A minibinder for a Deinococcus nuclear transport factor 2 family protein

The surface covered by the binder spans part of a helix, several strands and loops, and the C-terminal tail of the target, a nuclear transport factor 2 family protein from Deinococcus. The binder has 67 residues. All structures here are predicted, and the outcomes are calculated from them rather than measured.

Target sequence: MIEQLIQVYFDGLYTSDPQKLSRVFHPQAHYITPSQGDFLQLSLQAYLQRVSQRTSLEGSGFIRTDHIEQIELLTEDTALAVVKCSLPGRHFTDLLALVKTEGRWTIVSKVFHWEPLPDSERMTP

Starting binder: QKKPTVMIEYIPLKKGRAMLTLIKLVDGKQYQKTVIGPAEEIKKLAEKEAKKAKKKGDKVFFFQFFH

The two are predicted to dock like this:
């Protein structure tokens, strides 16, 4: 199911696990963001390489707030999802395009925007 | 004994700017602050905050999360 696929996607992001992410993305998937005013596009391989260079948030104490906002099944083999997550200092909104091939759902396009999270009132210098 | 965890993320931005995120995790509570400014100043602030946290004996993580 698409929901279970997206949970593996969230887990892969949180743990910085390129193996989990490679299982949910189509090999030809595109990673695209206009955040910060520049258009950035990566192949899946370039994206996973960058993920492999980062330390996992697992064991850090960081509190996840990831959730699925919308899933729209357009046909038996095409879908869209809007998902949200908050990672250290940033809030992300992802638009995911999904296809089903040979009985398996994968993400073929990840387009996202991010913005800084609001400051905490309790964290003062 | 519980030591606070301090997480520090430095993100370069366009036009010579950067974003610094400071996160402090204490007793299951998360506190955060974001500072944006000239990259050289933000880099110095990150180093200052890391040194301050290490002198207090806090756990310090430097990372850049790639979404």
């Amino acid at each position: 199911m698409i929901e279970q696929l997206i949970q593996v996607y969230f887990d892969g992001l949180y743990t910085s696990d390129p193996q989990k992410l490679s299982r949910v993305f189509h090999p030809q998937a595109h990673y695209i963001t206009p955040s910060q005013g520049d258009f950035l596009q990566l192949s899946l391989q370039a994206y996973l390489q960058r993920v492999s260079q980062r330390t996992s948030l697992e064991g850090s104490g960081f509190i996840r707030t990831d959730h699925i906002e919308q899933i729209e099944l357009l046909t038996e083999d095409t879908a869209l999802a809007v998902v949200k997550c908050s990672l250290p200092g940033r809030h992300f909104t992802d638009l995911l395009a999904l296809v089903k091939t040979e009985g398996r759902w994968t993400i073929v396009s990840k387009v996202f925007h991010w913005e800084p999270l609001p400051d905490s009132e309790r964290m003062t210098p | 004994q519980k030591k606070p965890t301090v997480m520090i993320e430095y993100i370069p931005l366009k036009k010579g700017r950067a974003m610094l995120t400071l996160i402090k995790l204490v007793d299951g509570k998360q506190y955060q602050k974001t500072v944006i400014g000239p990259a050289e100043e933000i880099k110095k602030l990150a180093e200052k905050e890391a040194k301050k946290a290490k002198k207090k004996g806090d756990k310090v993580f430097f990372f850049q999360f790639f979404h």

Each candidate is made from, and compared with, the parent, the best design so far. Changed residues always belong to the binder, and the partners they touch belong to the target.

1. Q: The starting binder has no reliable placement, so its contacts are unknown. What do p.Ile11Val and p.Phe65Tyr do? A: They give a better predicted binder, the new parent. Tyr65 rests against target Arg54, Leu87 and Phe92, and its backbone hydrogen-bonds to Arg90. Val11 grazes Arg90 and Trp114. Neither change can be credited alone.

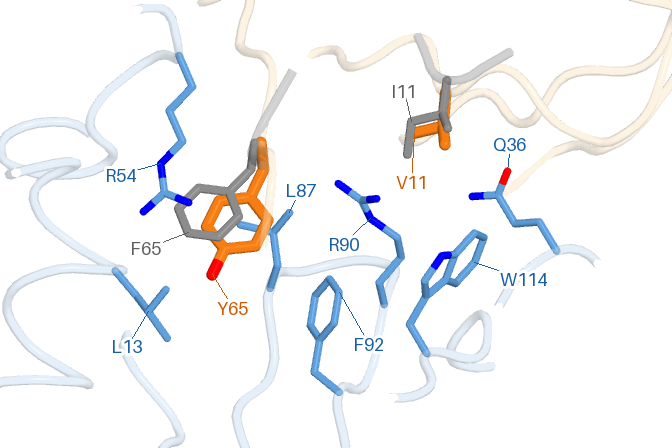
Changes p.Phe65Tyr and p.Ile11Val are shown with target Arg54, Leu87, Arg90, Phe92 and Trp114, old side chains in gray, new in orange and target residues in blue. These views use one predicted model apiece and draw its polar contacts as dashes; the text follows the consensus of the predictions, so the two can differ.

2. Q: Glu9 forms a salt bridge with Arg90, Ile23 touches Pro88, Leu25 meets Gly61 and Phe62, and Phe66 lies against target Tyr31, Leu42, Tyr47 and Arg50. What follows from p.Glu9Tyr, p.Ile23Thr, p.Leu25Gln and p.Phe66Ile? A: The modelled interaction gets much weaker, with no dependable pose. Making two nonpolar contacts polar may contribute.

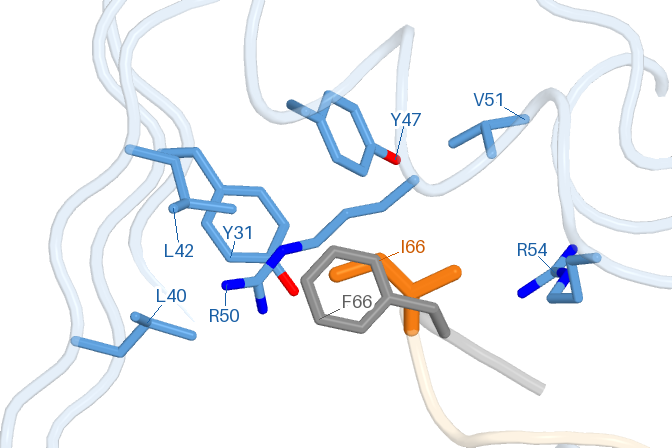
Change p.Phe66Ile is shown with target Tyr31, Leu42, Tyr47 and Arg50.

3. Q: Met19 contacts Arg90, Trp114 and Pro116, Phe61 touches Thr55 and Ser60, Gln64's backbone bonds to Thr55, and Lys24 has no steady partner. How do p.Met19Gln, p.Lys24Tyr, p.Phe61Ser and p.Gln64Phe fare? A: The calculation disfavors them, and placement becomes uncertain. Glutamine may suit the tryptophan and proline surface less than methionine does.

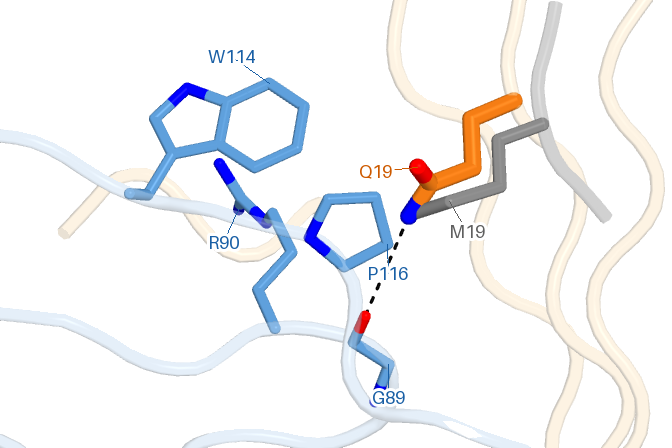
Change p.Met19Gln is shown with target Arg90, Trp114 and Pro116.

4. Q: Ile23 sits on Pro88, while His67 touches Phe92 and Phe112 and hydrogen-bonds to Asp94. What about p.Ile23Val with p.His67Phe? A: This is a poorer predicted binder, without a trustworthy pose. Valine is one carbon shorter and phenylalanine cannot make histidine's side-chain bond, but their effects are not separated.

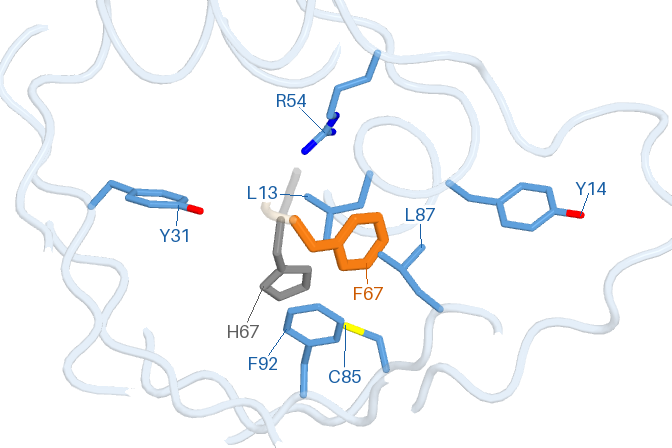
Change p.His67Phe is shown with target Tyr31, Leu87 and Phe92.

5. Q: Val6 has no steady partner, Val11 grazes Arg90 and Trp114, Leu13 touches Trp114, and binder Tyr31 meets Glu121. What happens with p.Val6Gly, p.Val11Asn, p.Leu13Ile and p.Tyr31Gly? A: They are expected to reduce affinity greatly, and no clear pose emerges. Two flexible glycines may destabilize the binder's strands.

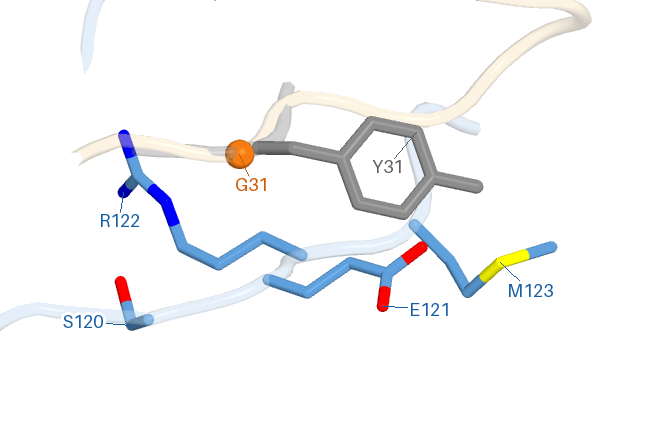
Change p.Tyr31Gly is shown with target Ser120 through Met123.

6. Q: Tyr65 contacts Arg54, Leu87 and Phe92, and Phe66 adjoins Tyr47 and Arg50. Where do p.Tyr65Phe and p.Phe66Ile lead? A: The modelled interaction gets weaker and its geometry uncertain. Losing the broad ring at 66 is a plausible cause, though not an isolated one.

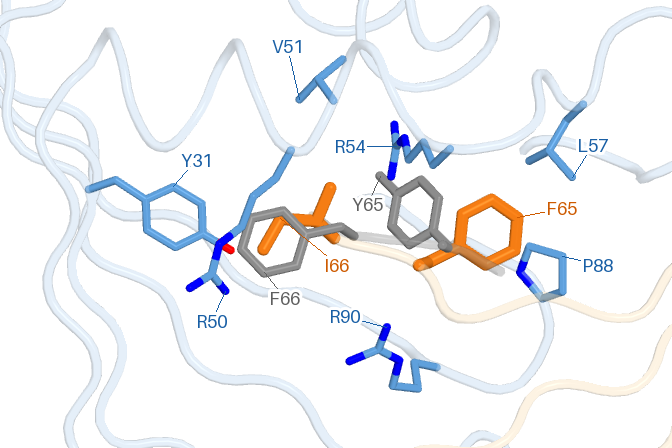
Changes p.Phe66Ile and p.Tyr65Phe are shown with target Arg50, Arg54 and Arg90.

7. Q: Met7 touches Ser60, binder Tyr31 meets Glu121, Phe61 contacts Thr55 and Ser60, and Leu22 has no steady partner. What comes of p.Met7Phe, p.Leu22Ile, p.Tyr31His and p.Phe61His? A: Predicted binding is about the same, so the parent stays. His31 hydrogen-bonds to Glu121 and binder Val11 settles against Trp114, while His61 loses its contacts. Gains and losses may cancel.

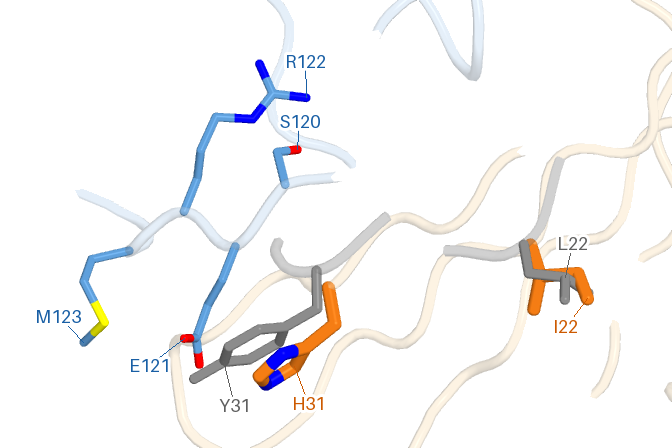
Changes p.Tyr31His and p.Leu22Ile are shown with target Ser120 through Met123.

8. Q: Gln30 touches Phe62 and hydrogen-bonds to Ile63's backbone, Val11 grazes Trp114, Gln64 bonds to Thr55, and Tyr65 meets Leu87. How does the calculation treat p.Val11Ile, p.Gln30Phe, p.Gln64Leu and p.Tyr65Phe? A: It strongly disfavors them and cannot place the binder reliably. One possible reason is that phenylalanine cannot supply Gln30's hydrogen bond.

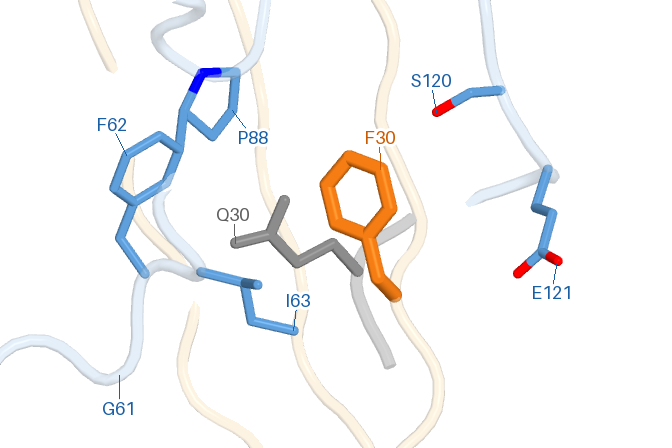
Change p.Gln30Phe is shown with target Phe62 and Ile63, the two designs overlaid.

9. Q: Val11 grazes Trp114, Lys14 touches Gly37, Ile23 meets Pro88, and Gln30 bonds to Ile63. What do the conservative changes p.Val11Ile, p.Lys14Arg, p.Ile23Leu and p.Gln30Asn produce? A: The result is a far poorer predicted binder with an unresolved pose. Similar chemistry need not mean similar fit: asparagine, for instance, may fall short of Ile63.

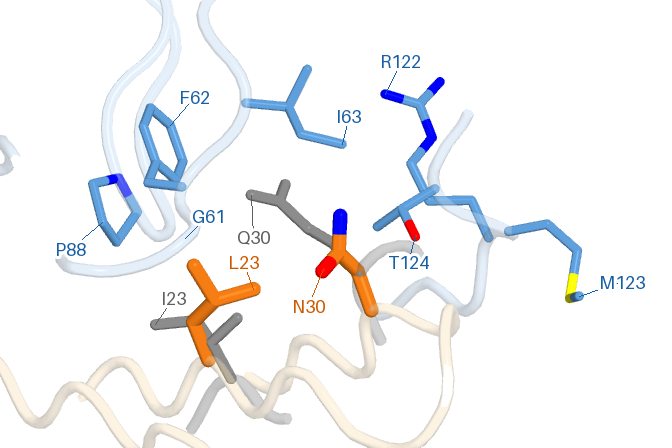
Changes p.Gln30Asn and p.Ile23Leu are shown with target Phe62, Ile63 and Pro88.

10. Q: Binder Leu13 rests on Trp114, whereas Leu22, Lys24 and Lys56 lack steady partners. What is the effect of p.Leu13Phe, p.Leu22Tyr, p.Lys24Arg and p.Lys56Tyr? A: They are expected to reduce affinity, and the placement is doubtful. Phenylalanine may fit Trp114 less well, although the other changes could disturb the fold.

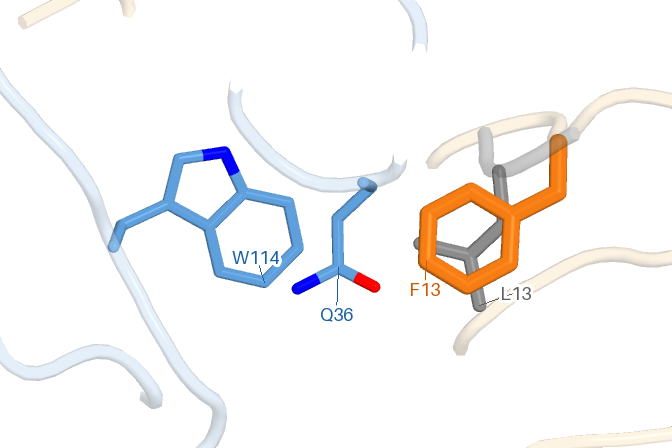
Change p.Leu13Phe is shown with target Gln36 and Trp114.

11. Q: Glu9 pairs with Arg90, Leu25 touches Gly61 and Phe62, Gln64 bonds to Thr55, and His67 bonds to Asp94. What follows from p.Glu9Ala, p.Leu25Ile, p.Gln64Leu and p.His67Phe? A: The modelled interaction gets much stronger, and this becomes the parent. Ala9 meets Pro88, Ile25 keeps both partners, Leu64 brushes Arg54, and Phe67's backbone bonds to Arg50. Binder Met7 moves from Ser60 to Pro88, and Val11 sits more firmly on Arg90 and Trp114. Closer nonpolar packing may outweigh the lost polar bonds, but the credit belongs to the set.

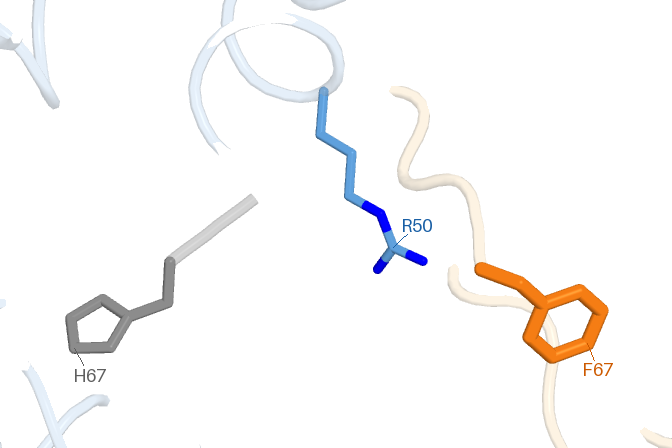
Change p.His67Phe is shown with target Arg50, the two designs overlaid.

12. Q: Leu13 touches Trp114, Lys14 now forms a salt bridge with Asp38, Gln30 bonds to Ile63, and binder Tyr31 lies along Ser120, Arg122 and Met123. What about p.Leu13Val, p.Lys14Phe, p.Gln30His and p.Tyr31His? A: These are heavily disfavored by the calculation, leaving no credible pose. His31 was tolerated in candidate 7, so suspicion leans toward the others, although the parent differs.

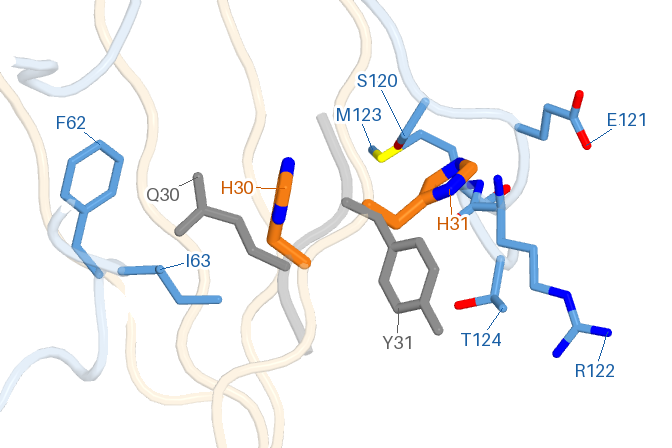
Changes p.Gln30His and p.Tyr31His are shown with target Ile63 and Met123, the two designs overlaid.

13. Q: Lys14 both touches Asp38 and pairs with its charge. What does p.Lys14Tyr do alone? A: It is expected to enhance affinity and is carried forward. Tyr14 lies against Asp38 without a salt bridge, while binder Leu22 gains Met123 and binder Tyr31 gains Thr124. Exposed salt bridges often contribute little, and the benefit may come partly from these contacts with the target's tail.

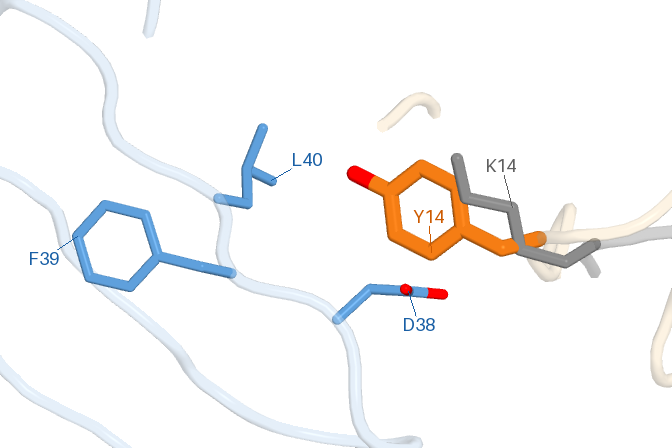
Change p.Lys14Tyr is shown with target Asp38, Phe39 and Leu40.

14. Q: Lys59 grazes Gly59, and Tyr65 now touches Arg90 and hydrogen-bonds to Pro88's backbone. How do p.Lys59Arg and p.Tyr65Trp fare? A: The modelled interaction is essentially unchanged, and the parent stays. Arg59 bonds to the backbone of Gly59 and Ser60. Trp65 keeps both partners and adds Arg54, Leu87 and Phe92. Binder Val11 loses Trp114, perhaps offsetting these gains.

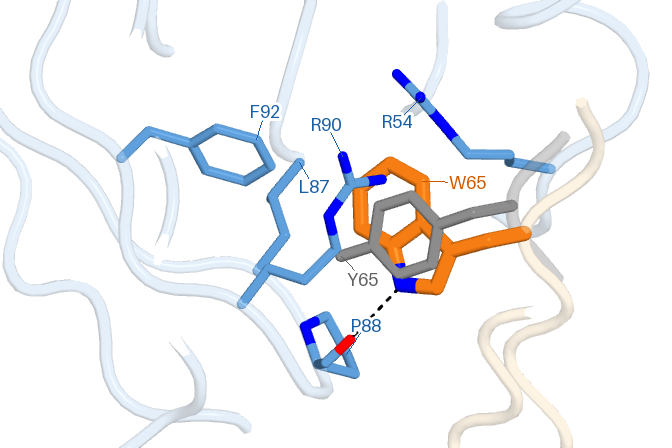
Change p.Tyr65Trp is shown with target Arg54, Leu87, Pro88, Arg90 and Phe92.

15. Q: Ile23 lies against Phe62 and Pro88. What happens with its isomer, in p.Ile23Leu? A: This is a much poorer predicted binder. Leu23 keeps both partners, and only binder Leu22's contact with Met123 disappears. The contacts hardly explain so large a drop, which suggests that isoleucine's exact shape matters.

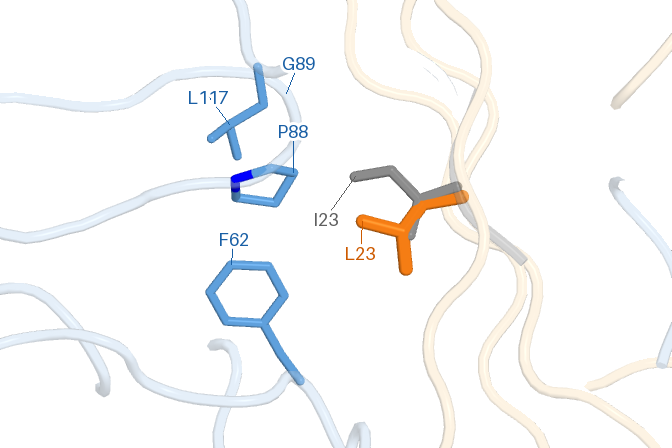
Change p.Ile23Leu is shown with target Phe62 and Pro88.

16. Q: Phe61 touches Thr55 and Ser60, and Tyr65 bonds to Pro88. What comes of p.Phe61Met with p.Tyr65Phe? A: The calculation has no real preference, so the parent remains. Met61 keeps only Ser60, binder Ile23 loses Phe62, and Phe65 meets Arg54, Leu87 and Arg90. The tyrosine hydroxyl appears dispensable in this setting.

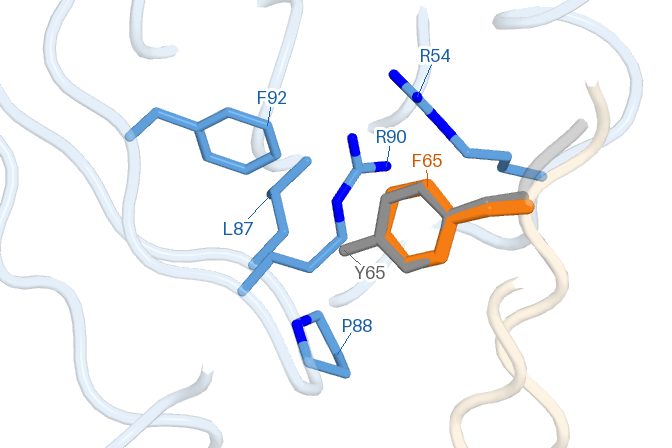
Change p.Tyr65Phe is shown with target Arg54, Leu87, Pro88 and Arg90.

17. Q: Leu13 rests on Trp114, while Phe66 touches Gln53 and bonds through its backbone to Arg50. Where do p.Leu13Glu and p.Phe66Ile lead? A: They are expected to reduce affinity sharply, with no convincing pose. Glutamate puts a charge against an aromatic surface, but Ile66 also appears in two earlier disfavored candidates, so either could be responsible.

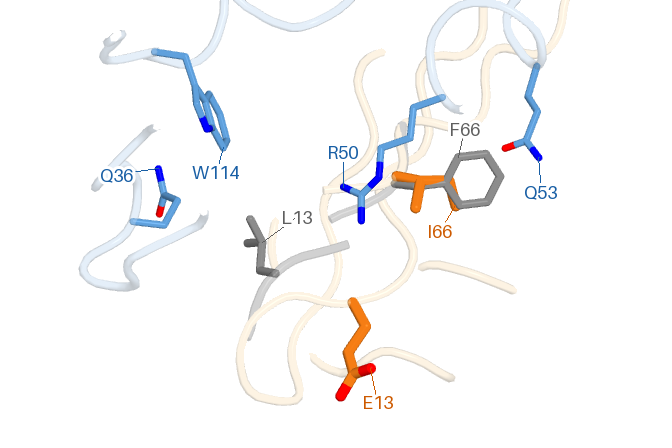
Changes p.Phe66Ile and p.Leu13Glu are shown with target Arg50, Gln53 and Trp114, the two designs overlaid.

18. Q: Thr21 touches Gly89, Ile23 meets Phe62 and Pro88, Phe61 contacts Thr55 and Ser60, and Tyr65 bonds to Pro88. What do p.Thr21Ser, p.Ile23Met, p.Phe61Gln and p.Tyr65Trp produce? A: The modelled interaction gets far weaker. Met23 keeps its partners and Trp65 touches Pro88 without the bond, while Ser21 and Gln61 barely reach the target. Binder Val11, Leu22 and Val26 lose Trp114, Met123 and Pro125, respectively. Given candidate 15, replacing Ile23 is a likely contributor.

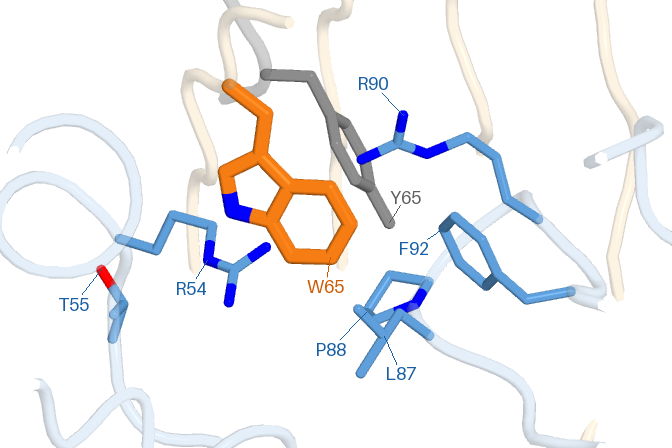
Change p.Tyr65Trp is shown with target Arg54, Leu87 and Pro88.

19. Q: Ala9 touches Pro88, Lys24 meets Met123, Thr34's backbone bonds to Asp119, and Phe63 contacts Arg54, Leu57, Leu87 and Pro88. What about p.Ala9Asn, p.Lys24Tyr, p.Thr34His and p.Phe63Trp? A: The calculation strongly disfavors them. Tyr24 adds Pro125, and His34 adds Gly89, Pro116 and Leu117. However, Trp63 loses Pro88, Asn9 only skims it, and binder Met7, Val11 and Thr21 lose Phe62, Arg90 and Gly89, respectively. Looser packing around Pro88 may outweigh the additions.

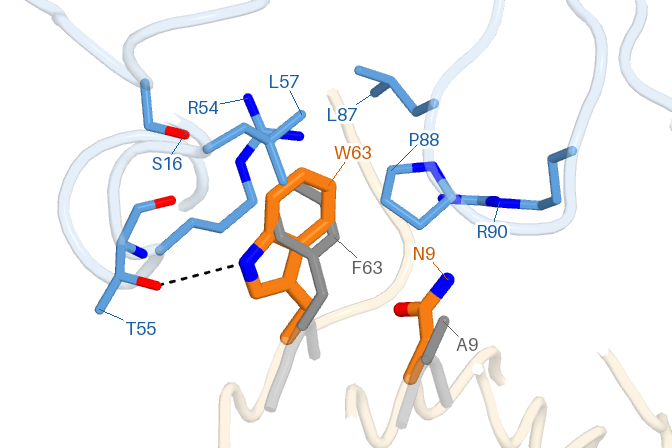
Changes p.Phe63Trp and p.Ala9Asn are shown with target Arg54, Leu57, Leu87 and Pro88.

The best design is candidate 13, a far better predicted binder than the start, with a confidently modelled interface. It carries p.Glu9Ala, p.Ile11Val, p.Lys14Tyr, p.Leu25Ile, p.Gln64Leu, p.Phe65Tyr and p.His67Phe.

Final binder: QKKPTVMIAYVPLYKGRAMLTLIKIVDGKQYQKTVIGPAEEIKKLAEKEAKKAKKKGDKVFFFLYFF

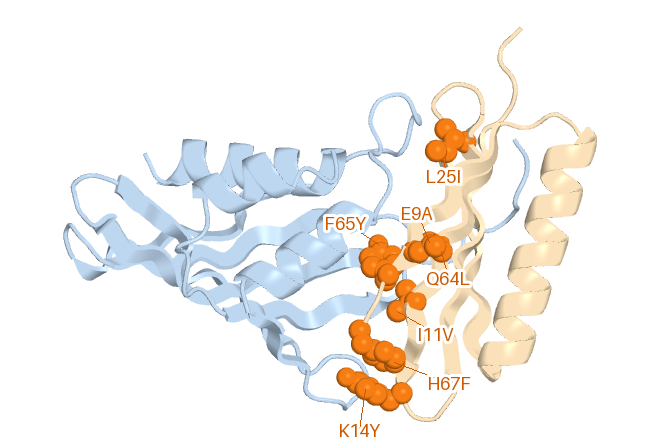
The final complex shows the target in pale blue, the binder in pale orange, and side chains differing from the start as orange spheres.

The predictions favor close nonpolar packing around target Phe62 and Pro88, supplied by binder Met7, a small Ala9, Ile23, Ile25 and Phe63. They also favor Val11, Leu13 and Met19 against target Trp114, and tyrosine over lysine beside target Asp38. Binder Gln30 offers a hydrogen bond to target Ile63, while binder residues 31 to 34 follow the target's tail. Position 65 accommodates different aromatic rings, and binder Phe66 and Phe67 meet target Arg50 through their backbones.

The predictions argue against replacing Ile23, even with leucine. Changes to binder Leu13, Gln30 or Phe66 also look risky, though they are tested only in combination. Extra contacts at the edges are not favored when central packing loosens with them.